The target was the bacterial ATP-dependent Clp protease adapter protein ClpS: MVLLHNDDYTTMDFVVEILMNVFHKSVLESEQIMLAIHHQGKAVCGVYTYEIAQTKVYQVKQQAKKNGFPLLATLEEA

The starting binder was an antibody Fv, numbered sequentially along each of its heavy (H:) and light (L:) chains: VH: QVQLVQSGAEVKKPGSSVKVSCKASGGTFRKIQISWVRQAPGQGLEWMGWIIAGLDTANYAQKFQGRVIITADESSNTAYMELNSLKSEDTAVYYCAKVAQYDGSPGFYDSPGALDIWGQGTMVTVSS VL: DIVLTQTPLSLPVSLGDQASISCRSSQSLLYTFGNYRLHWYLQKPGQSPKLLIYKASNRASGVPDRFSGSGSGTDFTLKISRVEAEDLGVYFCSQSTHTPRVTFGAGTKLELK

Predicted complex (target, then binder):
Amino acid sequence: MVLLHNDDYTTMDFVVEILMNVFHKSVLESEQIMLAIHHQGKAVCGVYTYEIAQTKVYQVKQQAKKNGFPLLATLEEA
Amino acid sequence: QVQLVQSGAEVKKPGSSVKVSCKASGGTFRKIQISWVRQAPGQGLEWMGWIIAGLDTANYAQKFQGRVIITADESSNTAYMELNSLKSEDTAVYYCAKVAQYDGSPGFYDSPGALDIWGQGTMVTVSS
Amino acid sequence: DIVLTQTPLSLPVSLGDQASISCRSSQSLLYTFGNYRLHWYLQKPGQSPKLLIYKASNRASGVPDRFSGSGSGTDFTLKISRVEAEDLGVYFCSQSTHTPRVTFGAGTKLELK
Repeated sequence: MVLLHNDDYTTMDFVVEILMNVFHKSVLESEQIMLAIHHQGKAVCGVYTYEIAQTKVYQVKQQAKKNGFPLLATLEEA
Repeated sequence: QVQLVQSGAEVKKPGSSVKVSCKASGGTFRKIQISWVRQAPGQGLEWMGWIIAGLDTANYAQKFQGRVIITADESSNTAYMELNSLKSEDTAVYYCAKVAQYDGSPGFYDSPGALDIWGQGTMVTVSS
Repeated sequence: DIVLTQTPLSLPVSLGDQASISCRSSQSLLYTFGNYRLHWYLQKPGQSPKLLIYKASNRASGVPDRFSGSGSGTDFTLKISRVEAEDLGVYFCSQSTHTPRVTFGAGTKLELK
């Protein structure tokens, strides 16, 4: 599982953009996952093989850094 | 209400650098997002990049990547934009502007991305 | 990058006229929660730009109700119901939905006939 974590600096719009571009979610699905992270502190963004999940975490890290946000992605076993 | 006051006009030679300051007053500086926008004489507006003041991490428009450094100093509530390797084409008014933010609960925040408060502008003239 | 095309580039008016300015985007500006990340600014002569309208239709604080914004998808309009002398200047649209994070239209100069 790949999870995204809440923080006090990242905009809602950027989180939705990540969910659409990295996790290939629809705009409506991305809004719902973003709200889940915002209200619950974290949420699952997708379930992948270990290698693909690592790539997703890396992509989030690189895009967040490029845009100046501290958005955190982590891996957890299901 | 946030106010942004910029440093004064500068005259520079080609090949040199300029560093424009933008002092914020009012509001909570560490959470402010500051964009830099320039306007050449008689021309439109051109976005250069932005920074979250409290994180001191910046994002740059691709055109300026490698030539511009945007920083923030939380102790003085001041953001900076440094443009290196100046050319005559860099002659412009340089603005800092605050990204609009909605107040909300802790966590991700809703921002329209609009620039709601602008500094007075800093004229930078690049001539030999 | 998203390209914003403003029309007209110059709009001569008489005081009291209705004015209408168009901004067309190369891509849809629809984003989170059904909102459009399209904004309007006025730059009066010798002044910094000032925000008028955010998210297509919301007036910024202190902006008179003679200003209204509308539109959807790729086509947006700013209307001034009765132009006053203080409304003269250059109007810019901007978007904040894609990389680069902000782009601007070329501007529309509202000027007296």

No affinity was measured for these designs, and all structures and outcomes are computed predictions.

The first step substituted L to M at position H:55, and engagement with the target was predicted to be preserved. In CDR-H2, the leucine had rested against Y9 and P70 of the target, whose residues carry no prefix. Methionine kept these contacts and reached F69, while H:F108 gained contact with H38. One hydrophobic side chain apparently served as well as the other, and the starting design remained the template, the best design so far.

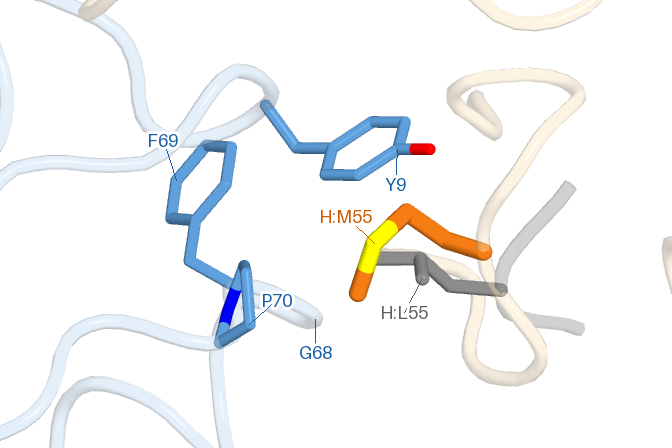
L to M at position H:55, with the old side chain in gray, the new one in orange and target residues Y9, G68, F69 and P70 in blue. The close-ups each come from a single predicted structure, whose polar contacts are dashed; the discussion ignores those that don't recur across predictions.

Carrying Y to I at position L:31, the binder was expected to attach about as firmly as the template. The CDR-L1 tyrosine had lain against D13, which isoleucine only grazed. The ring therefore seemed to contribute little, and the template was unchanged.

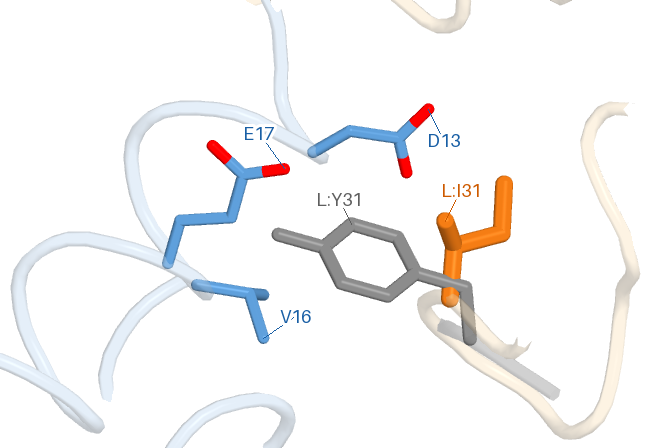
Y to I at position L:31, with target residues D13, V16 and E17.

With S to W at position H:105, predicted affinity stayed near the template's. This CDR-H3 serine had only brushed H38, and tryptophan found no stable contact, although L:P100 now met N67. A large ring presumably offered little without a surface to cover, and it was not retained.

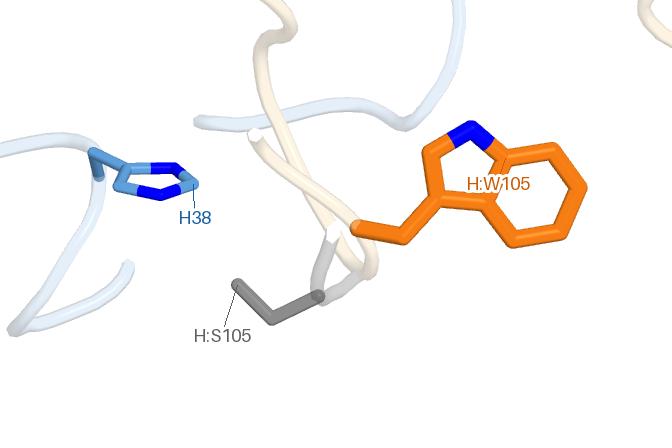
S to W at position H:105, with target residue H38.

When the binder took on F to T at position H:108, its modelled engagement was severely impaired. The CDR-H3 phenylalanine had nestled among N6, D7, T10, V15, M34, I37 and L71, while its backbone formed hydrogen bonds with N6, H38 and the backbone of D7. The variant could not be placed reliably on the target. A small polar side chain probably could not fill this partly hydrophobic pocket, and phenylalanine stayed.

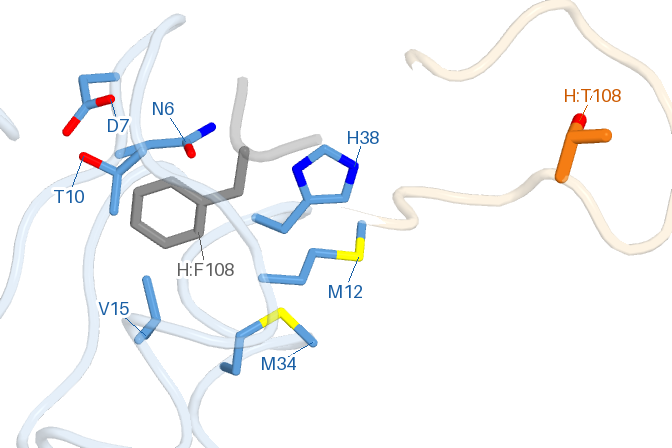
F to T at position H:108, with the variant overlaid on the earlier design's pose beside target residues N6, D7, T10, M12, V15, M34 and H38.

Carrying G to N at position H:107, the binder was predicted to attach less firmly. The glycine backbone had formed a hydrogen bond with D8, immediately beside the pocket residue. No trustworthy pose emerged for the variant, so crowding or an altered loop shape could only be suspected. The substitution was dropped.

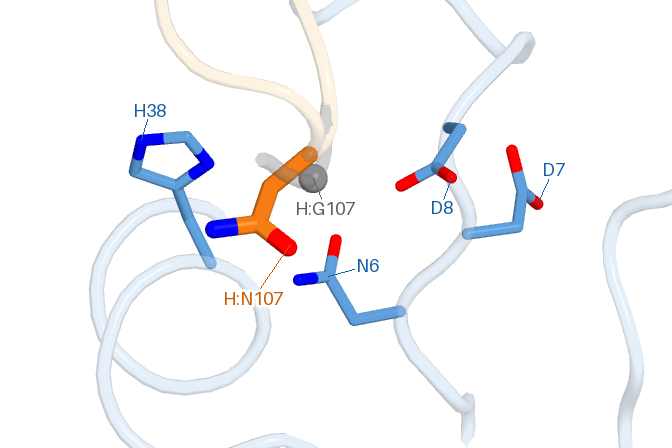
G to N at position H:107, with target residues N6, D7, D8 and H38.

For P to N at position L:100, computed affinity improved over the template. The CDR-L3 proline had made no lasting target contact, asparagine only skimmed T11, and L:F33 lost its contact with L35. These contacts did not explain the gain, although removing proline's backbone constraint may have let the loop settle more favorably. This variant became the template.

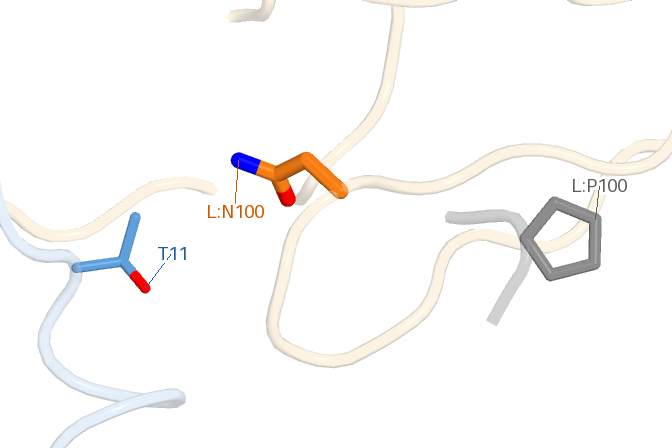
P to N at position L:100, with the old binder overlaid on the new pose beside target residue T11.

When the next step introduced N to Q at position H:59, predicted engagement was essentially preserved. The CDR-H2 asparagine had touched N67 and formed a hydrogen bond with the backbone of K66. The longer glutamine kept only the N67 contact, while L:F33 regained L35. The hydrogen bond seemed either dispensable or compensated, and the template kept asparagine.

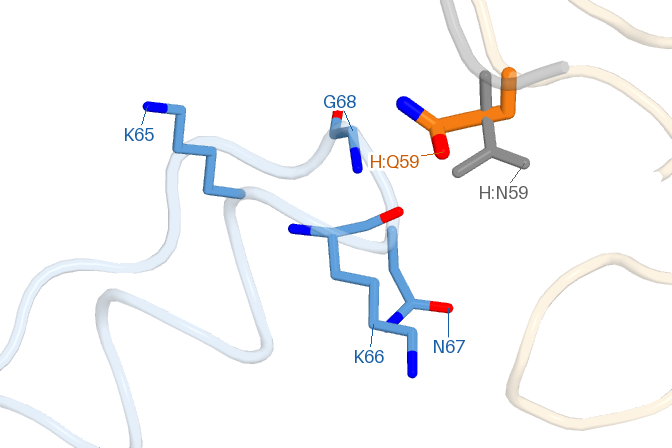
N to Q at position H:59, with target residues K65, K66, N67 and G68.

Carrying H to A at position L:98, the binder was expected to attach more firmly. The CDR-L3 histidine had lain against D13, F14 and E17, with a hydrogen bond from its backbone to T11. Alanine gave up only F14. Elsewhere, the backbone of L:T32 gained a hydrogen bond to D13 and L:F33 recovered L35, while H:Y109 lost Y9. The smaller side chain may have let the light chain sit better against the target's helices. The substitution joined L:N100 in the template.

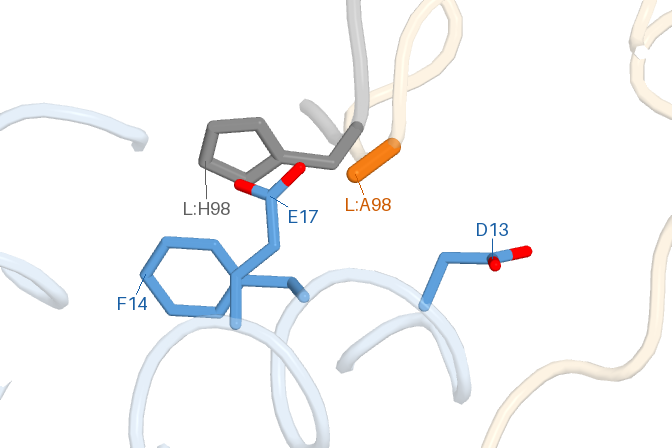
H to A at position L:98, with target residues D13, F14 and E17.

With G to A at position H:107, predicted affinity fell far below the template's. The backbone hydrogen bond to D8 disappeared, leaving glancing contacts with N6, D7, D8 and H38, although H:Y109 regained Y9. Since both asparagine and the smaller alanine were unfavorable, the loop probably needed a close approach or backbone conformation best afforded by glycine, which was kept.

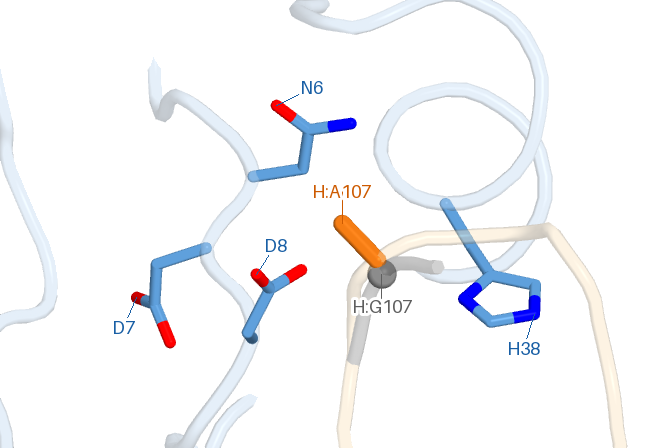
G to A at position H:107, with target residues N6, D7, D8 and H38.

When the binder took on F to Y at position H:108, its computed engagement was impaired. Tyrosine kept the backbone hydrogen bonds and most pocket contacts, and it reached H5 and formed a hydrogen bond with its backbone. However, it lost the packing against H38 that phenylalanine made in this template. The new bond may not have repaid the cost of burying a hydroxyl group in a snug pocket, and the template stood.

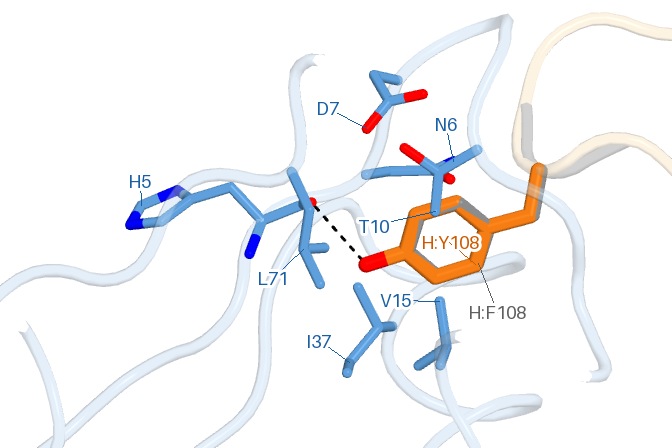
F to Y at position H:108, with target residues H5, N6, D7, T10, V15, I37 and L71.

Bearing T to Y at position L:99, the binder was predicted to hold the target less firmly. The CDR-L3 threonine had touched F14, N67 and F69. Tyrosine gained a hydrogen bond to E17 but lost F69, and the backbone of L:T32 lost its bond to D13. The bulky ring may have disturbed the seating of the light chain, and it was not adopted.

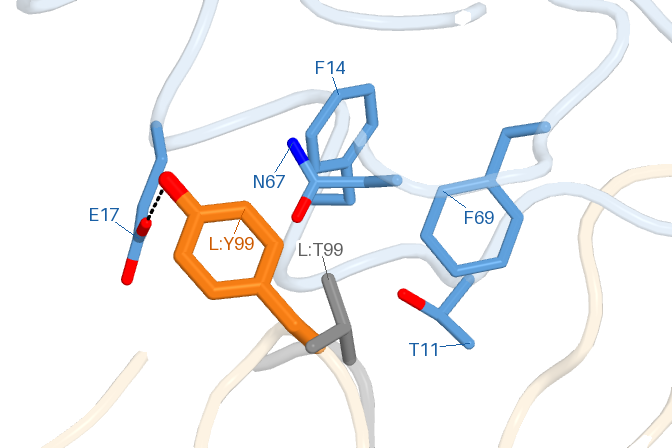
T to Y at position L:99, with target residues T11, F14, E17, N67 and F69.

For Y to R at position H:109, modelled affinity rose above the template's. The CDR-H3 tyrosine had touched T11 and formed backbone-to-backbone hydrogen bonds with T10 and M12. Arginine preserved all of this and restored contact with Y9. Its long, flexible side chain may have fitted along this target loop better, and its positive charge may have suited the nearby D7 and D8, although no salt bridge was seen. It was carried into the template.

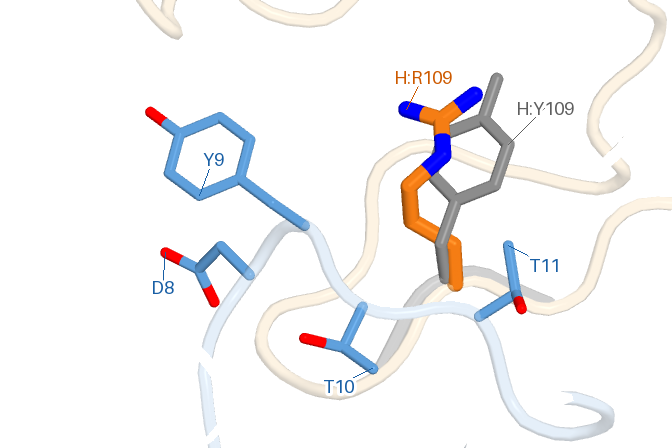
Y to R at position H:109, with target residues D8, Y9, T10 and T11.

When the following step brought T to S at position L:99, engagement was expected to be preserved. Serine lost F14 but stayed against N67 and F69, adding a hydrogen bond to N67. Meanwhile, H:R109 exchanged its T11 contact for a hydrogen bond to the backbone of D8. Together with the tyrosine result, this suggested that a small residue touching F69 sufficed. Threonine remained in the template.

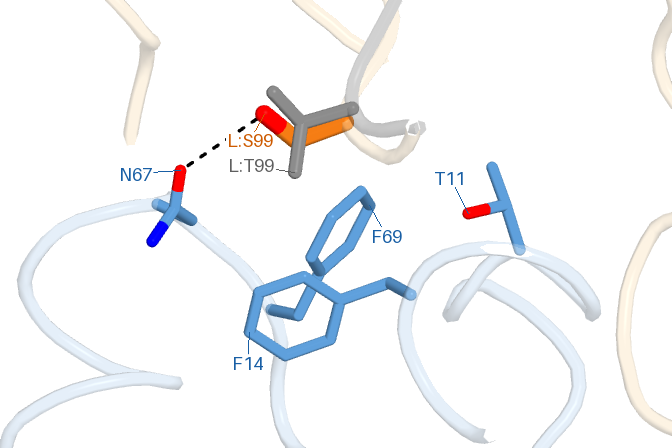
T to S at position L:99, with target residues T11, F14, N67 and F69.

Carrying T to L at position L:32, the binder was predicted to attach less firmly. The CDR-L1 threonine had rested on D13 and V16, bonding to D13 through both its hydroxyl group and its backbone. Leucine added contacts with M12 and E31 but lost those hydrogen bonds, and H:R109 lost T11. Broader contact apparently could not replace a polar partner for the aspartate, so the substitution was set aside.

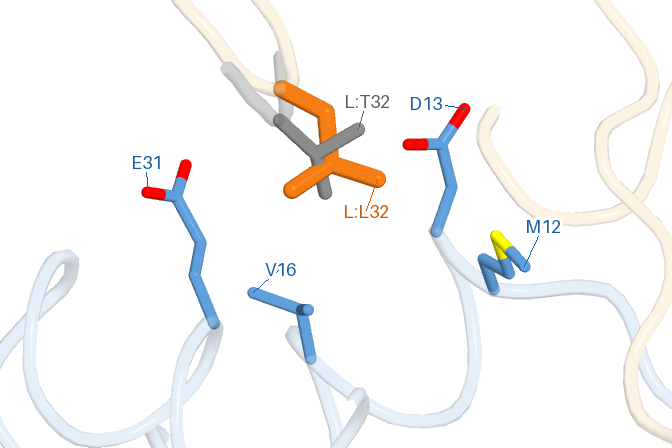
T to L at position L:32, with target residues M12, D13, V16 and E31.

With F to W at position H:108, computed affinity was diminished relative to the template. Tryptophan reached H5 and added hydrogen bonds to N6 and D7, but lost the packing against M12 and H38 and the backbone bond to H38. As with tyrosine, new polar contacts seemed not to offset a poorer fit, and phenylalanine was retained.

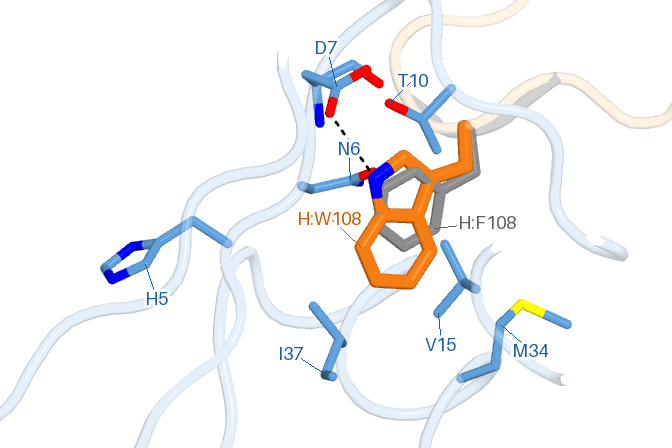
F to W at position H:108, with target residues H5, N6, D7, T10, V15, M34 and I37.

When the binder took on P to A at position H:106, its predicted engagement was about the same. Proline and alanine alike made only faint contact with D8 and H38. The proline ring thus appeared unnecessary at this point in CDR-H3, and the template was left as it was.

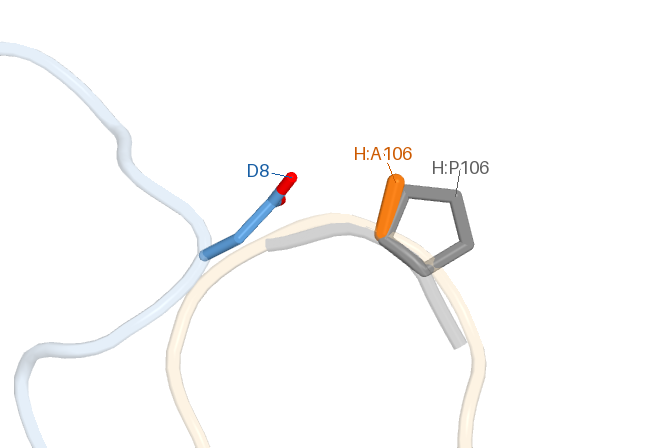
P to A at position H:106, with target residue D8.

The best design combined P to N at position L:100, H to A at position L:98 and Y to R at position H:109. It was predicted to bind far better than the starting design, and its interface was modelled with confidence.

Its sequence was: VH: QVQLVQSGAEVKKPGSSVKVSCKASGGTFRKIQISWVRQAPGQGLEWMGWIIAGLDTANYAQKFQGRVIITADESSNTAYMELNSLKSEDTAVYYCAKVAQYDGSPGFRDSPGALDIWGQGTMVTVSS VL: DIVLTQTPLSLPVSLGDQASISCRSSQSLLYTFGNYRLHWYLQKPGQSPKLLIYKASNRASGVPDRFSGSGSGTDFTLKISRVEAEDLGVYFCSQSTATNRVTFGAGTKLELK

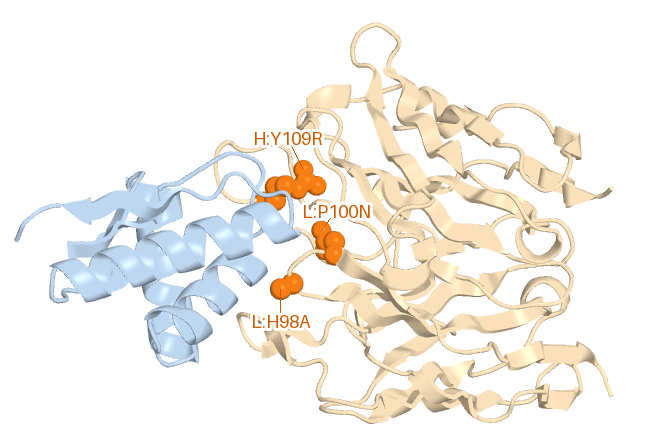
The whole final complex, with the target in pale blue, the binder in pale orange and the side chains that differ from the start as orange spheres.

The predictions favored a binder anchored by CDR-H3, with phenylalanine at H:108 in the pocket lined by M12, V15, M34, I37 and L71. They called for glycine at H:107, bonding to D8, and preferred arginine to tyrosine at H:109, where the backbone paired with T10 and M12. On the light chain they favored a hydrogen-bonding threonine at L:32 facing D13, small residues at L:98 and L:99, and asparagine over proline at L:100. The salt bridge from L:R37 to D13, the hydrogen bond from H:R30 to Y9, and the contacts of H:W50 with F69 and of L:F33 with E31, M34 and L35 also belonged to the modelled interface, but those positions were never varied.

The substitutions tried at H:55, H:59, H:105, H:106 and L:31 made little predicted difference. Those to avoid, on the same evidence, were adding a side chain at H:107, shrinking, enlarging or hydroxylating the side chain at H:108, placing a bulky ring at L:99, and trading the hydrogen bonds of L:32 for hydrophobic contact.